Substitutions in a nanobody directed at a SPOR domain-containing protein

The surface covered by the binder, a 119-residue nanobody (VHH), lay on a SPOR domain-containing protein and took in several loops, a short stretch of strand and parts of the helices. All structures and binding outcomes described here were computed rather than measured.

Target sequence: MDTKPIRVDYMNGDYNNAYDLITEAGVKIVYKTVAGVEPYHATIHLGTVEDQDEATKLLEESGIGWSLPTPFY

Starting nanobody: QVQLQESGGGLVQAGGSLRLSCAASGSISSLDLLGWYRQAPGKLRELVAAITRGGTTYYADSVKGRFTISRDNAKNTVYLQMNSLKAEDTAVYYCNALDIRNGDFDGYWGQGTQVTVSS

Backbone model:
Amino acid sequence: MDTKPIRVDYMNGDYNNAYDLITEAGVKIVYKTVAGVEPYHATIHLGTVEDQDEATKLLEESGIGWSLPTPFY
Amino acid sequence: QVQLQESGGGLVQAGGSLRLSCAASGSISSLDLLGWYRQAPGKLRELVAAITRGGTTYYADSVKGRFTISRDNAKNTVYLQMNSLKAEDTAVYYCNALDIRNGDFDGYWGQGTQVTVSS
Repeated sequence: MDTKPIRVDYMNGDYNNAYDLITEAGVKIVYKTVAGVEPYHATIHLGTVEDQDEATKLLEESGIGWSLPTPFY
Repeated sequence: QVQLQESGGGLVQAGGSLRLSCAASGSISSLDLLGWYRQAPGKLRELVAAITRGGTTYYADSVKGRFTISRDNAKNTVYLQMNSLKAEDTAVYYCNALDIRNGDFDGYWGQGTQVTVSS
């Protein structure tokens, strides 16, 4: 099914911090990906817009930058 | 699958030095990124230093000039030389390896080693 992605930087530690914050809040991550070029980035896929909204709010409250990935591969 | 084990942490006075080691259970020569991260109580984990497969290094601004990351592929070990240590360097230090070609999105992490810098 379609997912609701958020993109975070990998190499500076933001991905790991984001992953921990989201999962500790009880929000389910459907899957995640990491791009293979520097500076590497991770895309976290949530199941619903509500989960995506909660995840992005958690990141903003913690000072972690995020973006919406482009729709192209 | 690579397992990572950190060592070399401990208590040190400000201005002192420590060398952290991260021993891998397998080859590190093909891993895309090897790095050291640290986490102080109540804070988010942050990058300290990273080294790519090609040998390019990256450092947090707070450690530039004081810390050096290196790798020894023959020994499957990554090092962090920490000089001119400050109280603000106190944290648990974690070793990390990223192997994107195997689809591992979480990477491999060690259990961490405590570094405590006293004044």

Residues are numbered sequentially along each chain, not by an antibody convention. On the target, the site included loop residues Y10 to G13, A35, G36, E38 and Y40, strand residues K32 to V34, and helical residues Y15 to N17. The nanobody met it with both its complementarity-determining regions (CDRs) and its framework. Each design was made from, and compared with, the best so far, termed the running best.

1. Within the binder, the G107I substitution greatly increased predicted affinity for the target. Glycine at this CDR3 position had only grazed target Y10, whereas isoleucine lay against both Y10 and Y15. Binder L33, N96 and F105 also gained contacts with these tyrosines, while binder D106 lost its hydrogen bond to target Y15 and its salt bridge to target K32. Covering the aromatic rings with a hydrophobic side chain probably outweighed those polar losses. G107I was carried forward.

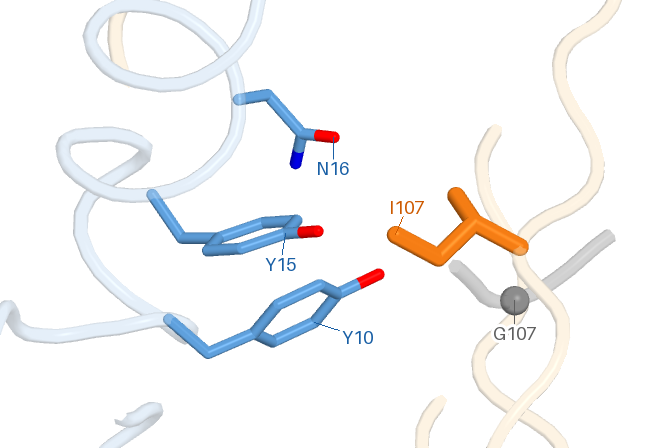
G107I is shown with target Y10, Y15 and N16, with the old residue in gray, the new side chain in orange and target residues in blue. Throughout, dashed lines are the polar contacts of just the one model drawn; the description keeps to bonds found in a majority of the models.

2. The Y58W variant was set against the running best, and its predicted binding was far inferior. In CDR2, the tyrosine had rested against target M11 and E38 and formed a hydrogen bond to E38. With tryptophan, the complex could not be modelled reliably, perhaps because the larger ring system did not fit there. Y58 was retained.

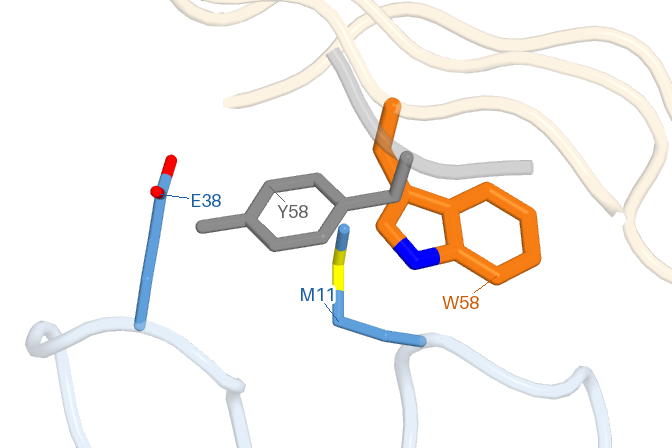
Y58W is shown with target M11 and E38.

3. Carrying Y58K, the nanobody was predicted to be a weaker binder than the running best. Lysine still reached target M11 but, despite its positive charge, lost both the contact and the hydrogen bond with E38. Binder T52 gained a contact with target Y40. A flexible chain was probably a poor replacement for a flat ring spanning M11 and E38, and the substitution was dropped.

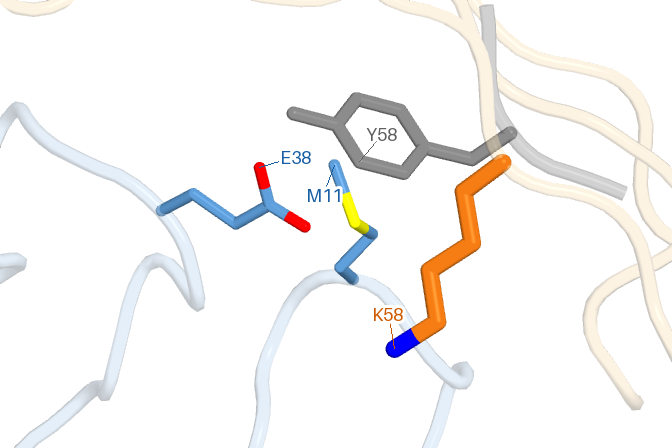
Y58K is shown with target M11 and E38.

4. The L98I variant looked, in the prediction, like a much worse binder than the running best. The CDR3 leucine had sat against target Y10 and Y40, and its isomer gave no dependable model of the complex. Isoleucine is similarly hydrophobic but branches closer to the backbone, which suggested that shape mattered here. L98 stayed.

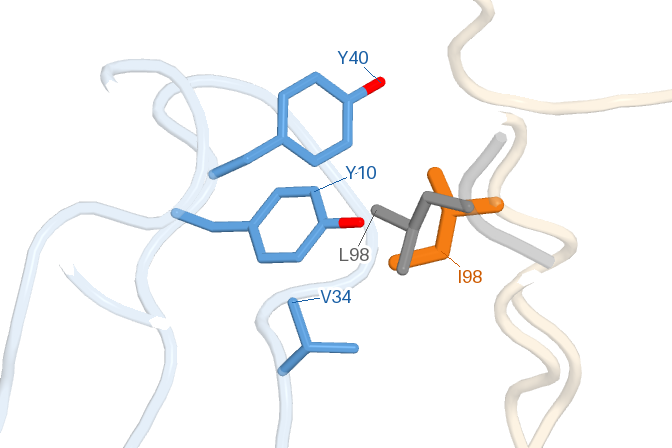
L98I is shown with target Y10, V34 and Y40.

5. The N96S substitution left the computed affinity essentially unaltered. Asparagine, at the start of CDR3, had formed a hydrogen bond with target Y10, which the shorter serine scarcely reached. That bond therefore appeared to contribute little. With no gain to keep, the running best retained N96.

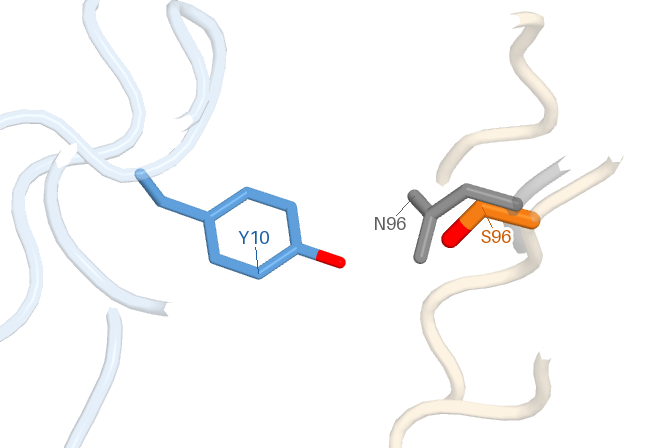
N96S is shown with target Y10.

6. When the L98R variant was compared with the running best, its modelled binding proved far inferior. Leucine's contacts with target Y10 and Y40 gave way to an uncertain placement of the binder. A long, charged side chain was probably hard to accommodate where a compact hydrophobic one had met the rings. The substitution was discarded.

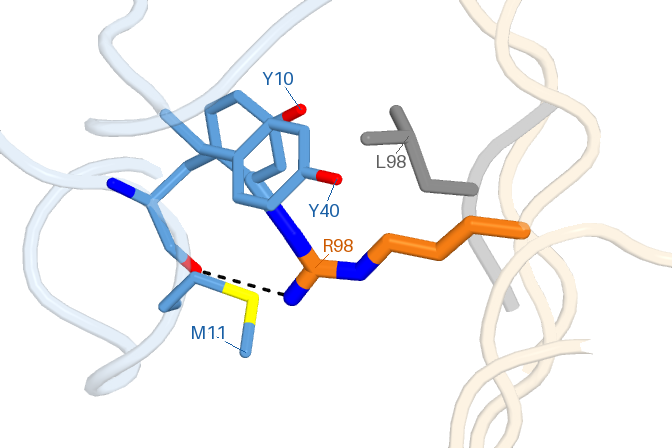
L98R is shown with target Y10, M11 and Y40.

7. With A50R, the nanobody was expected to bind much more weakly than the running best. The small CDR2 alanine had touched target M11, and no reliable binding arrangement emerged with arginine. Binder L33, Y37 and Y58 also bordered this methionine, so there was probably little room for a bulky, charged group. A50 was kept.

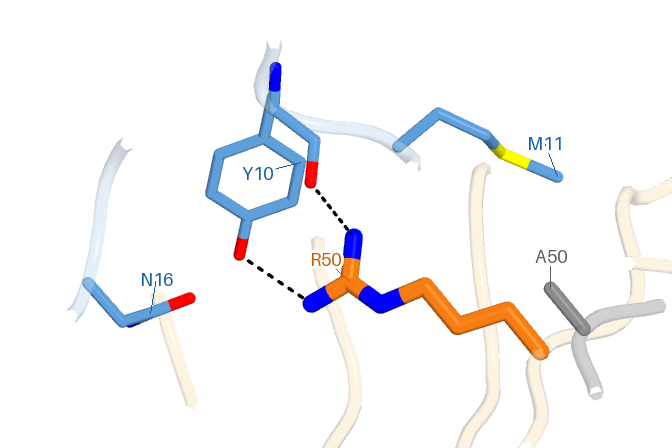
A50R is shown with target Y10, M11 and N16.

8. The T56K+I100V variant looked like a better binder than the running best in the prediction. In CDR2, threonine had made no consistent contact, whereas lysine lay against target E38 and formed a salt bridge with it. In CDR3, shortening isoleucine to valine preserved the contact with target G36 but gave up that with V34. The new charge pair was a plausible source of the gain, but neither substitution was tested alone, so the credit could not be assigned. Both were carried forward.

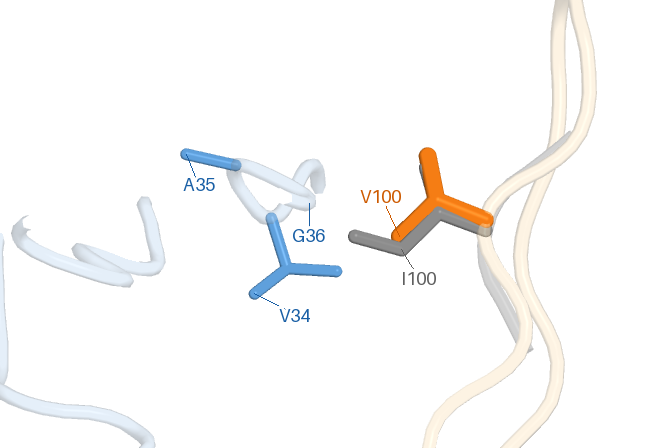
I100V is shown with target V34, A35 and G36.

9. The F105L substitution sharply decreased predicted affinity. The CDR3 phenylalanine had covered target Y15 and the strand residues K32, T33 and V34. Leucine kept all of these but T33; in addition, binder V100 lost target G36, while binder D32 gained Y40. The broad ring probably covered the strand more fully and may have helped to position CDR3. F105 was retained.

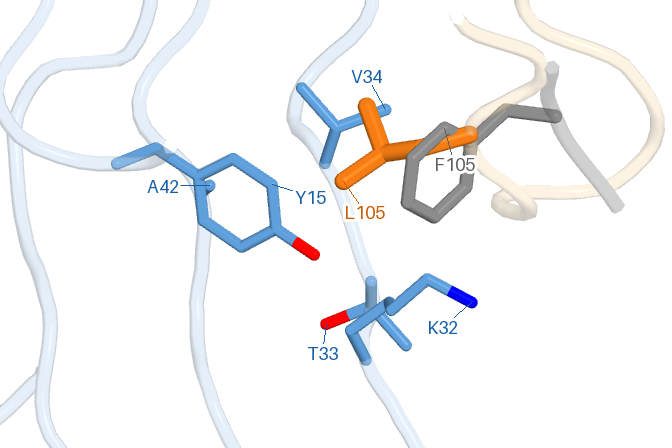
F105L is shown with target Y15, K32, T33, V34 and A42.

10. Set against the running best, the V100H variant was far inferior in computed binding. Valine had rested on target G36, but histidine found no lasting partner, and binder F105 lost its contacts with target K32 and T33. Glycine exposes the backbone, which a small aliphatic group may have fitted more closely than a polar ring. V100 remained.

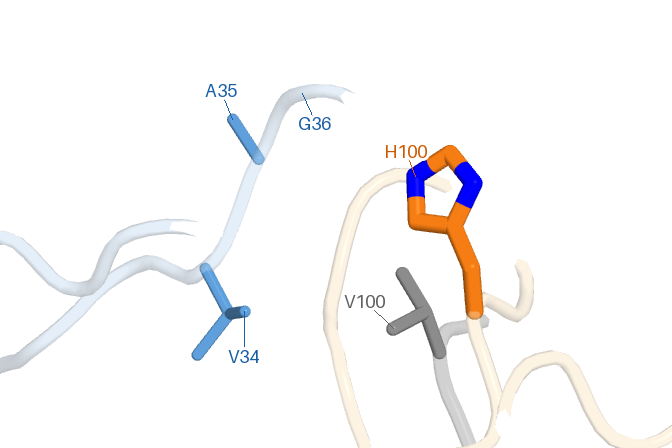
V100H is shown with target V34, A35 and G36.

11. Carrying T52D, the nanobody was predicted to be a stronger binder than the running best. The CDR2 threonine had been in contact with target Y40, which aspartate only brushed, and no new interaction appeared. The contacts thus did not explain the improvement. T52D was carried forward.

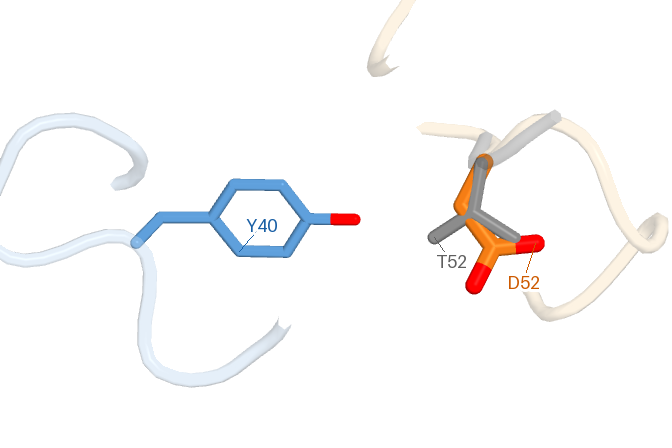
T52D is shown with target Y40.

12. The D32E+L98F variant looked, as modelled, like a worse binder than the running best. In CDR1, the longer glutamate kept aspartate's contact with target G36 and also reached Y40. Phenylalanine at binder position 98 met target Y10, V34 and Y40, just as leucine had. The contacts gave no reason for the decline, which could not be attributed to either substitution alone. Neither was kept.

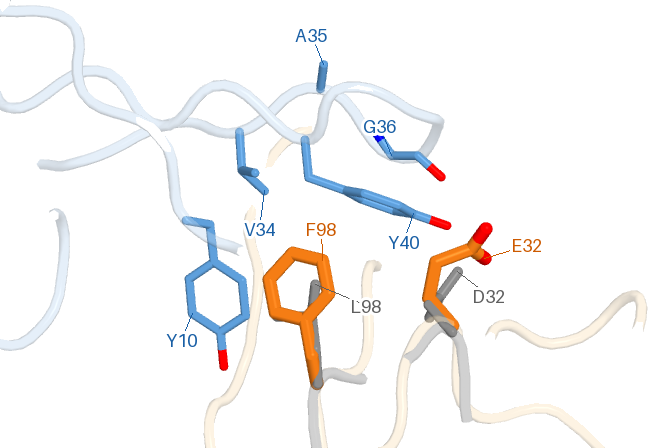
L98F and D32E are shown with target Y10, V34, A35, G36 and Y40.

13. Together, the Y58K+L98F substitutions greatly decreased expected affinity. Binder Y58 had lain against target M11 and E38, and L98 against Y10, V34 and Y40, but the variant could not be placed on the target with any certainty. Y58K had already been unfavorable in an earlier background, and L98F may have added to the penalty, although its own effect was not isolated. The running best was unchanged.

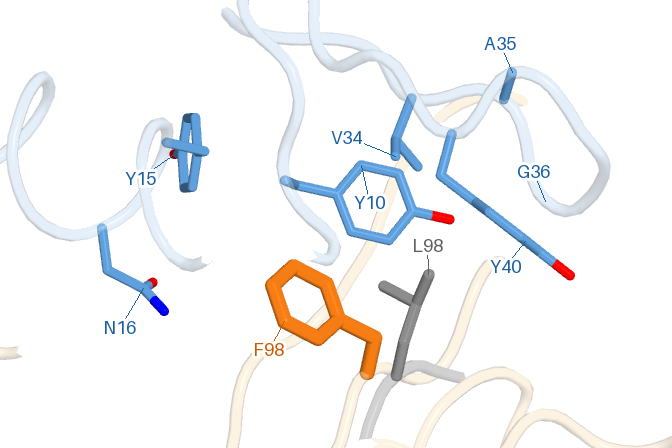
L98F is shown with target Y10, Y15, N16, V34, A35, G36 and Y40.

14. The L33A variant was compared with the running best, and its predicted binding was far inferior. The CDR1 leucine had spanned target Y10, M11 and Y40, of which alanine reached only M11. Framework residue Y37 of the binder lost its contact and backbone hydrogen bond with M11 and engaged target N16 instead. Binder D32 lost G36, while D52 gained Y40. Removing most of the side chain probably left a gap that let the interface shift, and L33 was kept.

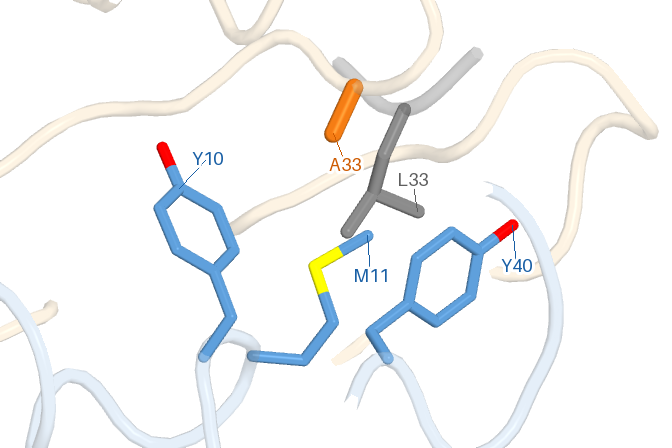
L33A is shown with target Y10, M11 and Y40.

15. With Y58F, the nanobody was predicted to bind about as well as the running best. Phenylalanine lacks the tyrosine hydroxyl but made the same contacts with target M11 and E38; in this background, Y58 itself no longer showed a hydrogen bond to E38. Taken with the tryptophan and lysine results, this suggested that a single aromatic ring was the useful feature. Y58 stayed.

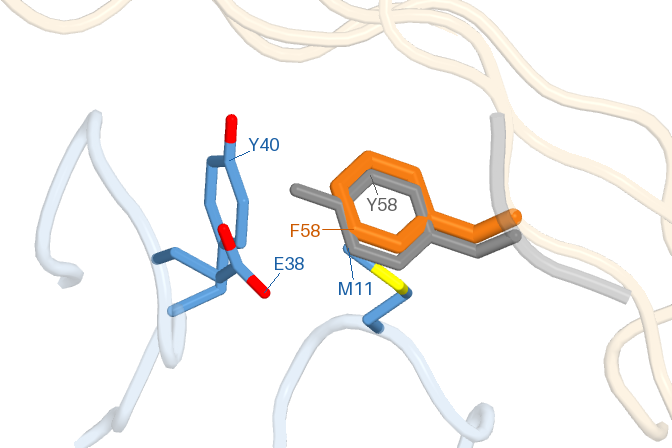
Y58F is shown with target M11, E38 and Y40.

16. The L33V variant looked like a worse binder than the running best in the computation. Valine still touched target Y10, M11 and Y40, and binder L47 gained a contact with G13. However, binder Y37 again moved from target M11 to N16, and D32 lost G36. The smaller penalty than with alanine was consistent with valine partly filling the space left by leucine. It was not adopted.

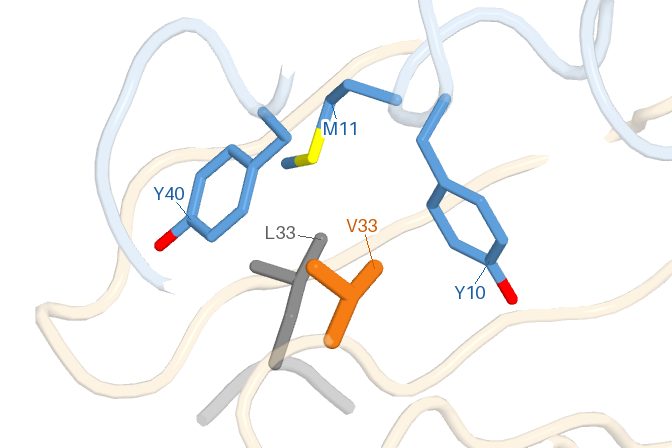
L33V is shown with target Y10, M11 and Y40.

17. The L33F substitution markedly lowered modelled affinity. Phenylalanine kept leucine's contacts with target Y10, M11 and Y40, but binder A50 lost M11. Binder D32 exchanged its G36 contact for a backbone hydrogen bond to Y40, and binder D104 formed a salt bridge with target K32. The ring may have been too large, displacing its neighbors at a cost the new polar interactions did not offset. L33 was retained.

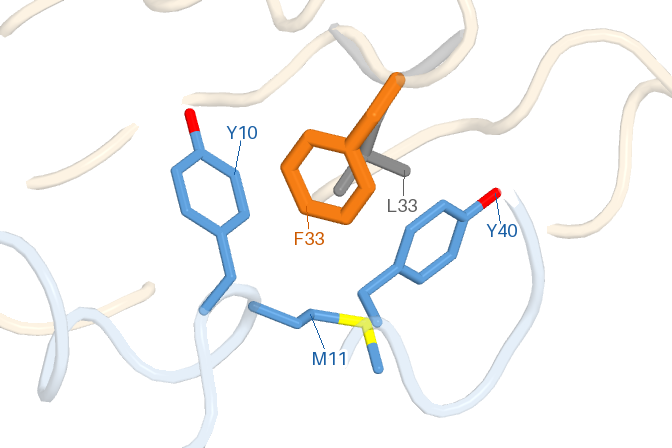
L33F is shown with target Y10, M11 and Y40.

18. Measured against the running best by prediction, the D32T+I107P variant was far inferior in binding. Threonine did not maintain aspartate's contact with target G36. Proline kept isoleucine's contact with target Y15 but lost Y10, meeting N16 and Y19 instead. Binder D106 regained its salt bridge to target K32, and L98 lost Y40. Poorer coverage of Y10 and Y40, or proline's constraint on the CDR3 backbone, could have contributed, but the two substitutions were not separated. Both were discarded.

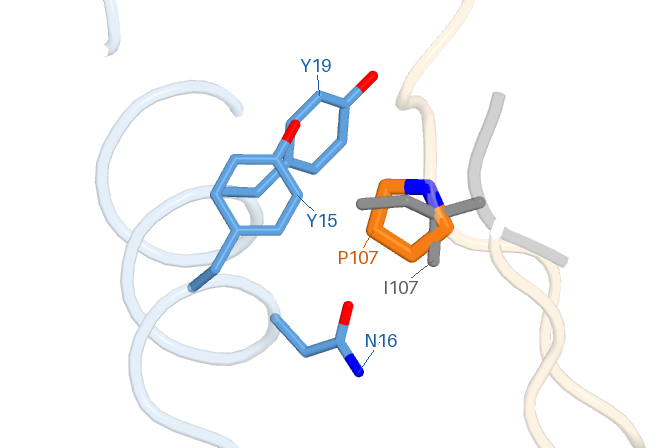
I107P is shown with target Y15, N16 and Y19, with the old binder laid onto the new pose.

19. Carrying L33E, the nanobody was expected to be a much weaker binder than the running best. Leucine had nestled among target Y10, M11 and Y40, whereas glutamate yielded no trustworthy model of the complex. Burying a carboxylate among these largely nonpolar side chains was probably costly. L33 remained.

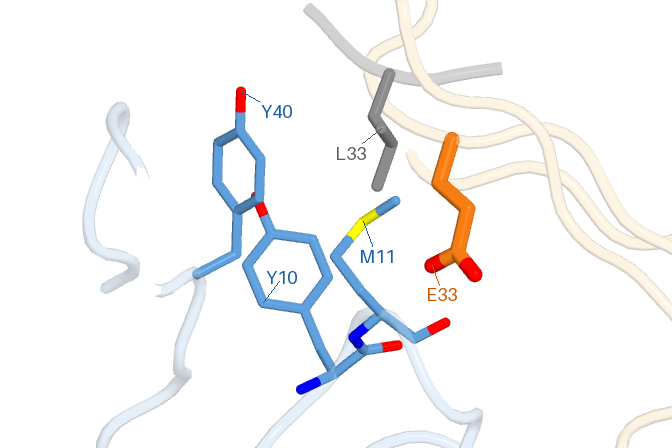
L33E is shown with target Y10, M11 and Y40.

The best design overall was design 11, which carried T52D+T56K+I100V+G107I. It was predicted to bind far better than the starting nanobody, and its interface was modelled with confidence.

Final nanobody: QVQLQESGGGLVQAGGSLRLSCAASGSISSLDLLGWYRQAPGKLRELVAAIDRGGKTYYADSVKGRFTISRDNAKNTVYLQMNSLKAEDTAVYYCNALDVRNGDFDIYWGQGTQVTVSS

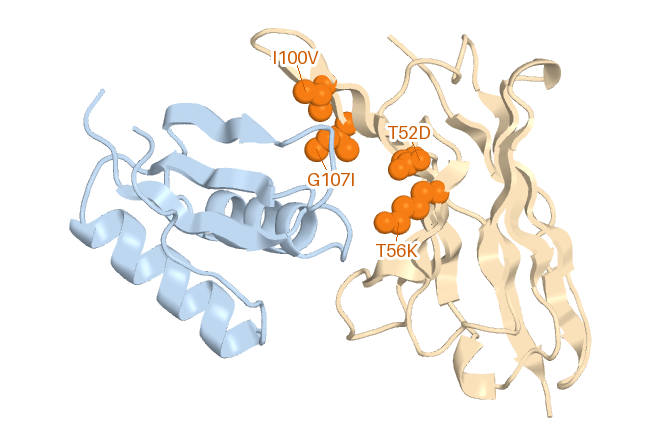
The whole final complex is shown with the target in pale blue, the binder in pale orange and the side chains that differ from the start as orange spheres.

Overall, the predictions favored closely fitted hydrophobic side chains over target Y10, M11, Y15, V34 and Y40. On the binder, this meant leucine at 33 and 98, isoleucine at 107, phenylalanine at 105 along the target strand, alanine at 50 beside M11, and tyrosine or phenylalanine at 58. A small aliphatic residue suited position 100, facing target G36. Lysine at 56, paired with target E38, was favored in combination with V100, and aspartate was favored at 52 for reasons the contacts did not reveal. Framework residues Y37, L44, R45, L47 and W109 also contacted the target but were never varied.

The predictions argued against charged residues at binder positions 33, 50, 58 and 98, histidine at 100, and tryptophan at 58. Even conservative hydrophobic exchanges were unfavorable at 33, 98 and 105. By contrast, the side-chain hydrogen bond from binder N96 and the polar contacts of D106 appeared dispensable. The predictions thus favored preserving the shape of the hydrophobic contact over adding polar interactions at its expense.